# Design review: a nanobody against a Photobacterium DUF4426 protein

Target, a DUF4426 domain-containing protein from an unclassified Photobacterium: MKQLLVALIVLCSMSFPVSAEQLKNIGELEVHYSTFPSTFLTPDVAKTYRIQRSRYSALINVTVLDTSAEGKPAVAALVKGTARNLIGNQKDLNFREIREGDAIYYIAELTHANEERFRFNIDVSRQSTNGNIQFEQTYFSE

Starting nanobody: DVQLQESGGGLVQAGGSLRLSCAASGSKTPIFAMGWWRQAPGKEREFVARITSEGSTLLADSVKGRFTISIDSAENTLALQMNRLKPEDTAVYYCFAQTFRQYWGQGTQVTVSS

The two are predicted to dock like this:
Amino acid sequence: MKQLLVALIVLCSMSFPVSAEQLKNIGELEVHYSTFPSTFLTPDVAKTYRIQRSRYSALINVTVLDTSAEGKPAVAALVKGTARNLIGNQKDLNFREIREGDAIYYIAELTHANEERFRFNIDVSRQSTNGNIQFEQTYFSE
Amino acid sequence: DVQLQESGGGLVQAGGSLRLSCAASGSKTPIFAMGWWRQAPGKEREFVARITSEGSTLLADSVKGRFTISIDSAENTLALQMNRLKPEDTAVYYCFAQTFRQYWGQGTQVTVSS
Repeated sequence: MKQLLVALIVLCSMSFPVSAEQLKNIGELEVHYSTFPSTFLTPDVAKTYRIQRSRYSALINVTVLDTSAEGKPAVAALVKGTARNLIGNQKDLNFREIREGDAIYYIAELTHANEERFRFNIDVSRQSTNGNIQFEQTYFSE
Repeated sequence: DVQLQESGGGLVQAGGSLRLSCAASGSKTPIFAMGWWRQAPGKEREFVARITSEGSTLLADSVKGRFTISIDSAENTLALQMNRLKPEDTAVYYCFAQTFRQYWGQGTQVTVSS
């Protein structure tokens, strides 16, 4: 019993590391995207942005940079998308814009069960530039 | 926005130790977590360890019991103590900082000879 509990704890703690940020070029836009646990936020930051901290919740970030300008500044964009699990249940992603200095982040909250895998389909558009991001992520509740 | 500078890499014999450091500067967004990924030649990047701003740590199974991650609050630096190094630990080690997005350092080479 204790050895099984220790093995389960170790397995759970190792199953949701920080996912490496991905990058996609869409015309002159450089789009960065990643996902991380909502529990990374401190209580103060979560309160400031009205994000619920929960082991059953993750955040998805989309950041849009303009490569046509020096320094690749962050720019505003329209970000919309869905997350679909293996059974085909779909959740709409509600991206909110968060600004910190010159940084612009598009953050969506996603609730998930333990060991739930989602396929993401996210559209990014700015002016006449449009593109799509697709990725998968398995989430674990610790 | 966030500038990360790694240091402490080098050549070491198997069984030896190294201590990596990562200094973060320039952040206007609070850093929620910091950590390390590594990449061996011809392989995908591999998670190594991370520590949250509240002190919660997570290490990859391959390094548990050998590596320790910590933050030096006096120096505002991230540290990775690597003990009992093996040739398979040879890689470029990248520091990362997690805000609402990720920022990465340039990497530091660690080479473990047999």

The site combined a hydrophobic patch on the target (F36, F40, L41, V45, Y49, I98, Y105 and I107) with polar neighbours such as E21, H32 and R53. The binder covered the patch mainly with F32 in CDR1 and F100 in CDR3, while its R101 and Q102 reached toward target E21. Numbering is sequential along each chain and follows no antibody scheme. All structures and binding effects described here were computed by a model, not measured at the bench.

## 1. F to I at position 100

For this binder, F to I at position 100 was predicted to hinder binding severely. Isoleucine kept target L41, Y49, Y105 and I107 but lost V45 and I98. The pose shifted, and other losses included the salt bridge from binder R101 to target E21. The smaller, branched side chain probably underfilled the pocket.

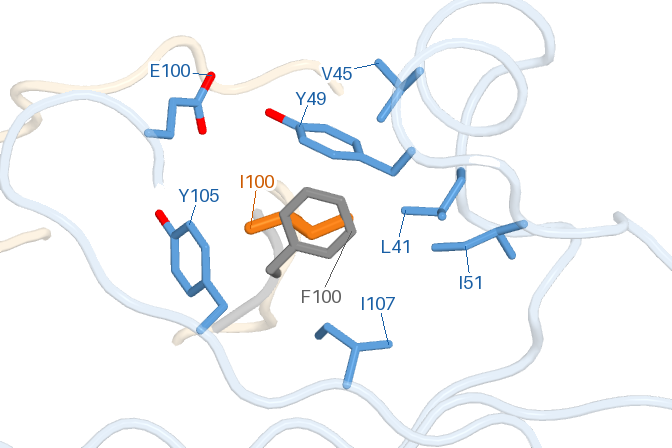
F to I at position 100, with the old side chain gray, the new one orange, and target residues including L41, V45 and Y49 blue. Each close-up shows one of several predicted models, with close polar atoms joined by dashes; the discussion ignores those that don't recur across predictions.

## 2. F to W at position 100

Set against the parent, still the starting design, the mutant with F to W at position 100 was a stronger predicted binder. Tryptophan kept all of phenylalanine's partners, reached target I51 and hydrogen-bonded to target E100. Binder T29 also gained a hydrogen bond to that glutamate, while binder P30 left target V45. The indole plausibly filled the pocket better and offered an NH donor that phenylalanine lacks. This mutant became the parent.

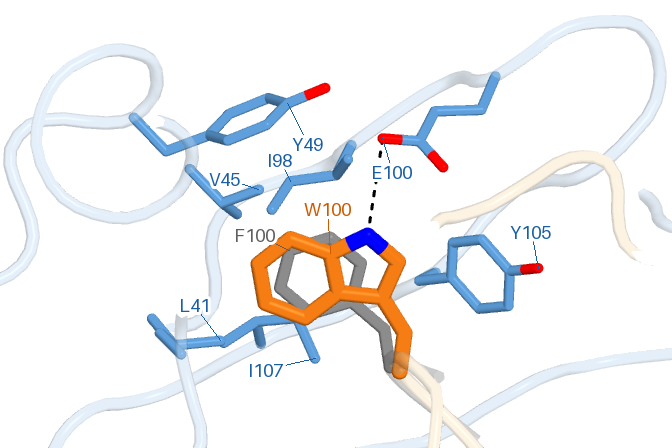
F to W at position 100, among target L41, Y49, E100 and Y105.

## 3. F to W at position 32

With the parent as the baseline, F to W at position 32 lowered predicted affinity. The larger ring kept target F36, F40, L41 and V45 and added T42. However, the binder moved, and although it gained contacts elsewhere, its T29 lost the hydrogen bond to target E100. The extra bulk may have disturbed the seating of CDR1.

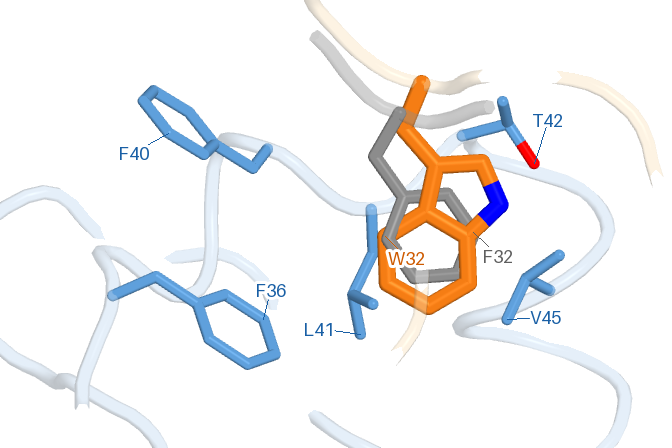
F to W at position 32, beside target F36, F40, L41, T42 and V45.

## 4. F to S at position 32

The mutant with F to S at position 32 bound the target worse in the model. Serine touched target F40 and hydrogen-bonded to its backbone, but gave up F36, L41 and V45. Binder Q98 also lost target F40. The new polar contact apparently could not make up for the hydrophobic surface left uncovered.

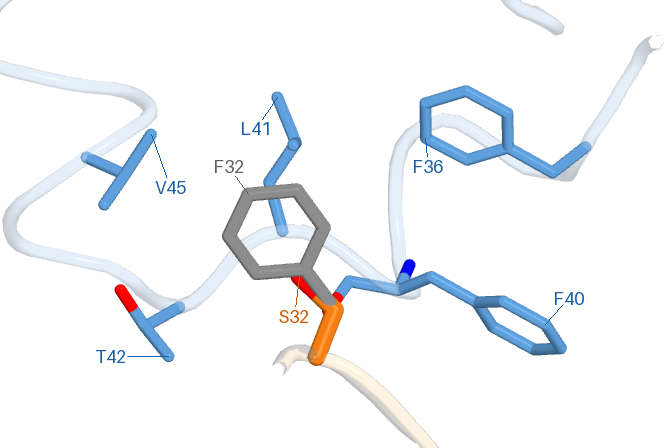
F to S at position 32, with target F36, F40, L41 and V45.

## 5. R to Y at position 101

With R to Y at position 101, predicted binding fell short of the parent's. This CDR3 arginine had formed a salt bridge with target E21 and a hydrogen bond to target H32. Tyrosine made neither, resting against target H32 and T63 in a shifted pose. A long, flexible cation seemed to suit this polar edge better than a rigid ring.

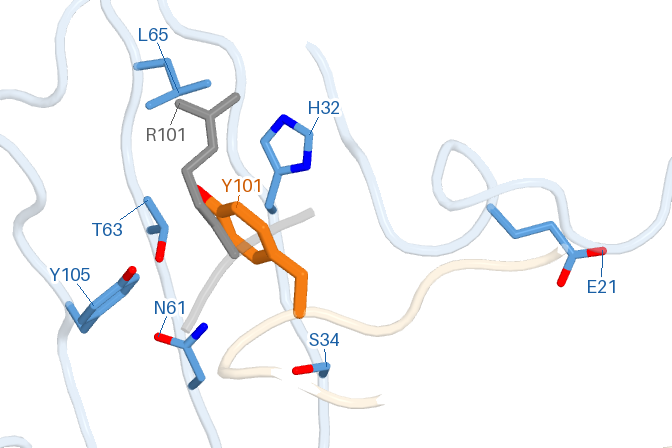
R to Y at position 101, near target E21, H32, T63 and Y105.

## 6. Q to E at position 102

In this binder, Q to E at position 102 left predicted binding about the same. Glutamine had hydrogen-bonded to the backbone of target S19 and E21. Glutamate instead bonded to target Q22 and lay against S34, as the binder moved and its R101 lost the salt bridge. Gains and losses may have balanced, and the parent was retained.

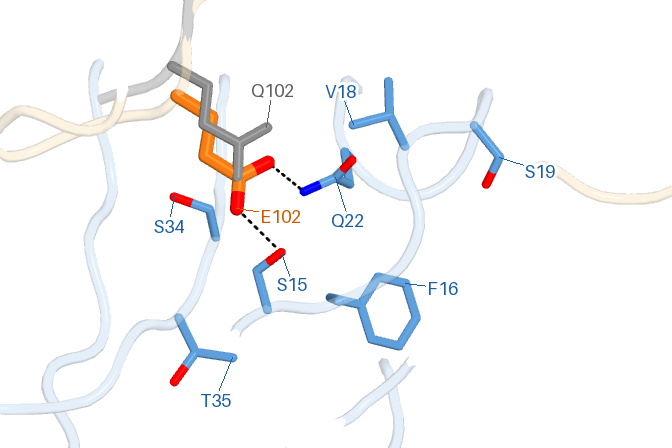
Q to E at position 102, with target S19, Q22 and S34.

## 7. T to S at position 99

T to S at position 99 was predicted to be binding-neutral. Either residue only grazed target F36, so the threonine methyl group probably contributed little at this CDR3 position. The replacement was not carried forward.

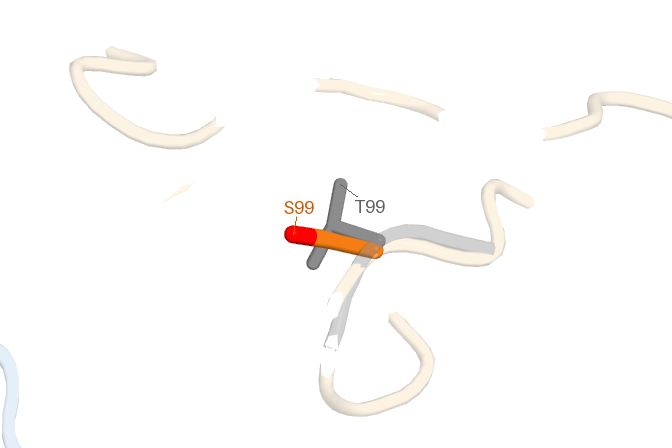
T to S at position 99, with no target residue close enough to be drawn.

## 8. R to K at position 50

The mutant with R to K at position 50 was a weaker predicted binder than the parent. In CDR2, lysine preserved the positive charge and the contact with target F40, and added target V18. Binder P30 also regained target V45. The contacts did not explain the decline.

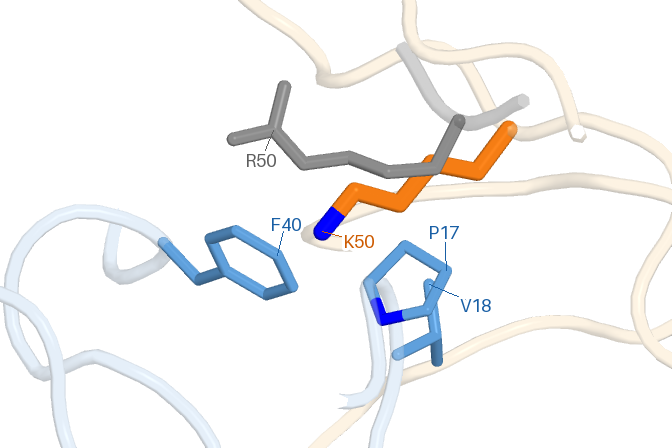
R to K at position 50, beside target P17, V18 and F40.

## 9. F to V at position 32

Relative to the parent, F to V at position 32 lowered computed affinity. Valine held only target F40, losing F36, L41 and V45, and binder Q98 came away from F40. Though hydrophobic, valine was probably too short to span the patch.

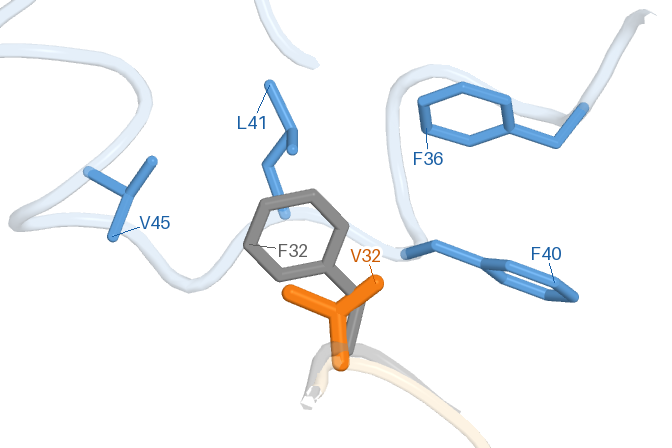
F to V at position 32, facing target F36, F40, L41 and V45.

## 10. F to I at position 32

With F to I at position 32, the nanobody was expected to bind worse. Isoleucine reached further than valine, keeping target F36, F40 and L41, but missed V45, and binder Q98 again lost target F40. A branched chain appeared to be an incomplete substitute for the flat ring.

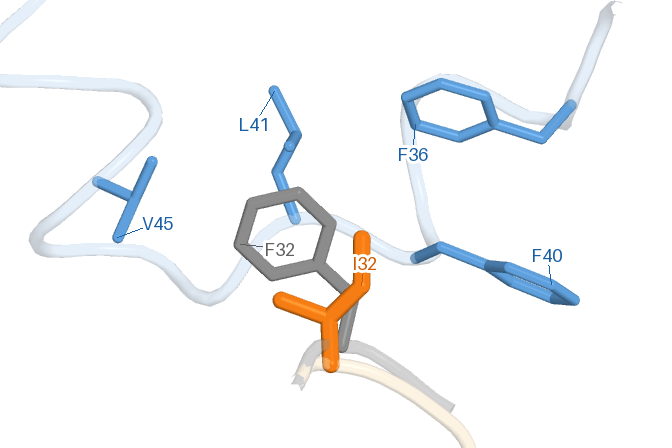
F to I at position 32, near target F36, F40, L41 and V45.

## 11. F to D at position 32

The mutant with F to D at position 32 underperformed the parent in predicted binding by a wide margin. The model could not place the binder reliably, so no new contacts could be read. A likely cause was the cost of burying a short, charged side chain where phenylalanine had met target F36, F40, L41 and V45.

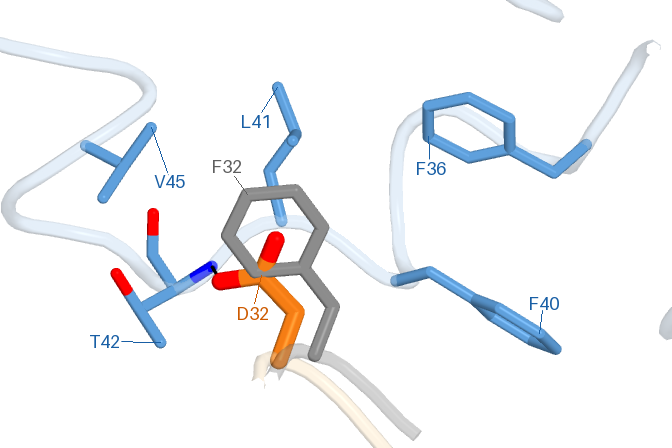
F to D at position 32, with target F36, F40, L41, T42 and V45.

## 12. F to Y at position 32

In this binder, F to Y at position 32 reduced modelled binding. Tyrosine retained target F40, L41 and V45 but lost F36. It differs from phenylalanine only by a hydroxyl, which suggested that this spot had little tolerance for added length or polarity.

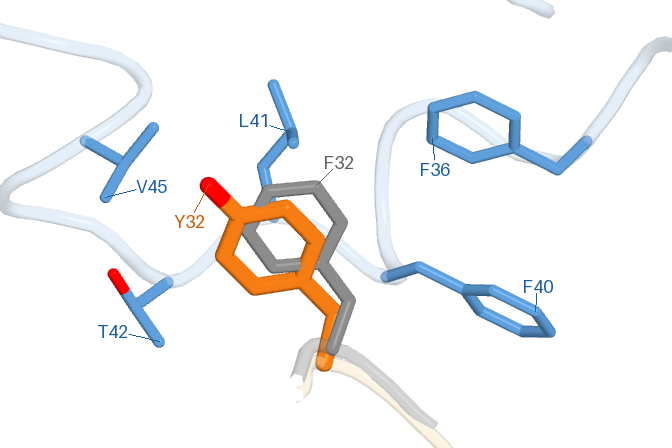
F to Y at position 32, beside target F36, F40, L41 and V45.

## 13. Q to R at position 102

Q to R at position 102 was predicted to help binding. Arginine gave up glutamine's contacts with target S19, A20 and E21 for a hydrogen bond to the backbone of target T35. In the shifted pose, binder Q98 gained a hydrogen bond to target S34, while binder R101 lost its salt bridge and binder W104 left target A20. Anchoring to the S34–T35 strand may have been worth more than the contacts surrendered. This mutant, carrying W100 and R102, became the parent.

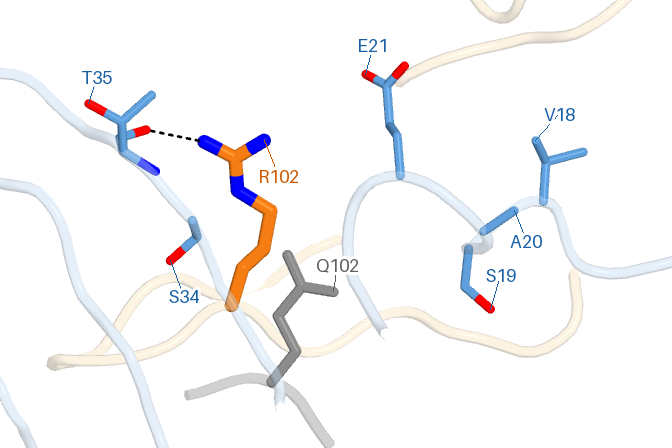
Q to R at position 102, with target S19, E21, S34 and T35.

## 14. R to Y at position 101

Set against the new parent, the mutant with R to Y at position 101 was a far weaker predicted binder. Tyrosine still touched target H32 but lost the hydrogen bond to it, along with the packing against target T63 and Y105. Binder Q98 lost its bond to target S34, and new contacts from binder W100 did not compensate. Because this parent already lacked the salt bridge to target E21, arginine's value probably lay at least partly in its fit against target H32 and Y105.

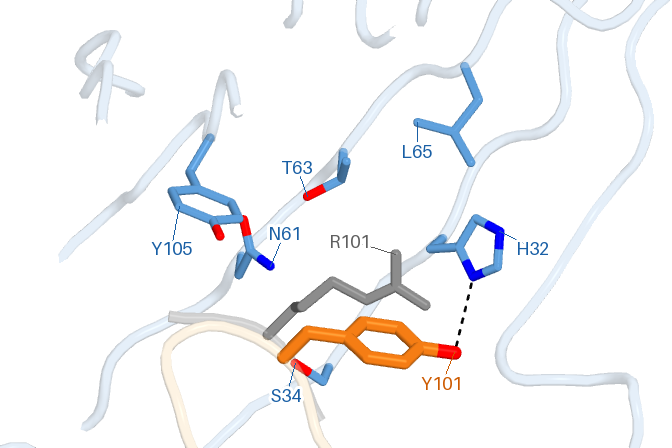
R to Y at position 101, among target H32, S34, T63 and Y105.

## 15. F to L at position 32

With the parent as the baseline, F to L at position 32 lowered predicted affinity. Leucine kept target F40 and L41 but lost F36 and V45, and the pose changed. Like the other aliphatic replacements, it seemed unable to match the ring's coverage.

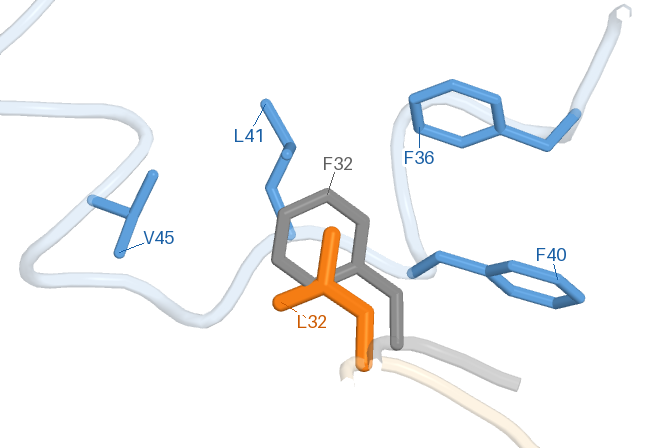
F to L at position 32, facing target F36, F40, L41 and V45.

## The final design and what the target wanted

The best design was mutant 13, which combined F to W at position 100 with Q to R at position 102. It was predicted to bind far better than the starting nanobody, and its interface was modelled with confidence.

Final sequence: DVQLQESGGGLVQAGGSLRLSCAASGSKTPIFAMGWWRQAPGKEREFVARITSEGSTLLADSVKGRFTISIDSAENTLALQMNRLKPEDTAVYYCFAQTWRRYWGQGTQVTVSS

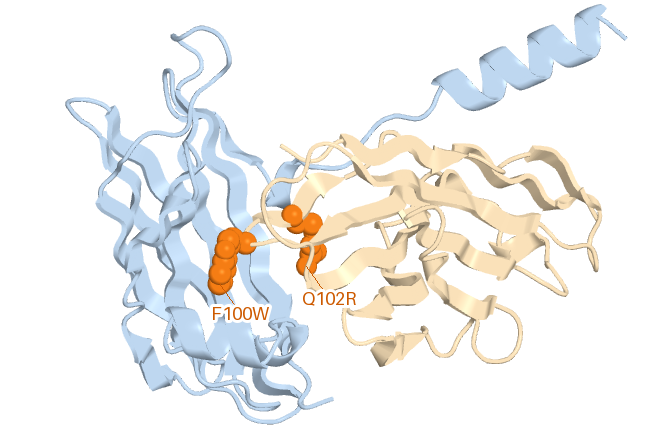
The whole final complex, with the target pale blue, the binder pale orange, and the side chains that differ from the start as orange spheres.

The predictions favored an interface carried by aromatic side chains at binder positions 100 and 32. Position 100 did best with tryptophan, which lay in the hydrophobic pocket and hydrogen-bonded to target E100. Position 32 did best with phenylalanine, spanning target F36, F40, L41 and V45. Beside these anchors, the model preferred arginine at binder position 101, against target H32 and Y105, and at 102, reaching the backbone of target T35. Binder position 99 accepted threonine or serine.

The predictions argued against isoleucine at 100, tyrosine at 101 and, for unclear reasons, lysine at 50. They also disfavored every replacement tried at position 32, whether larger, smaller or more polar, and the negatively charged aspartate most of all.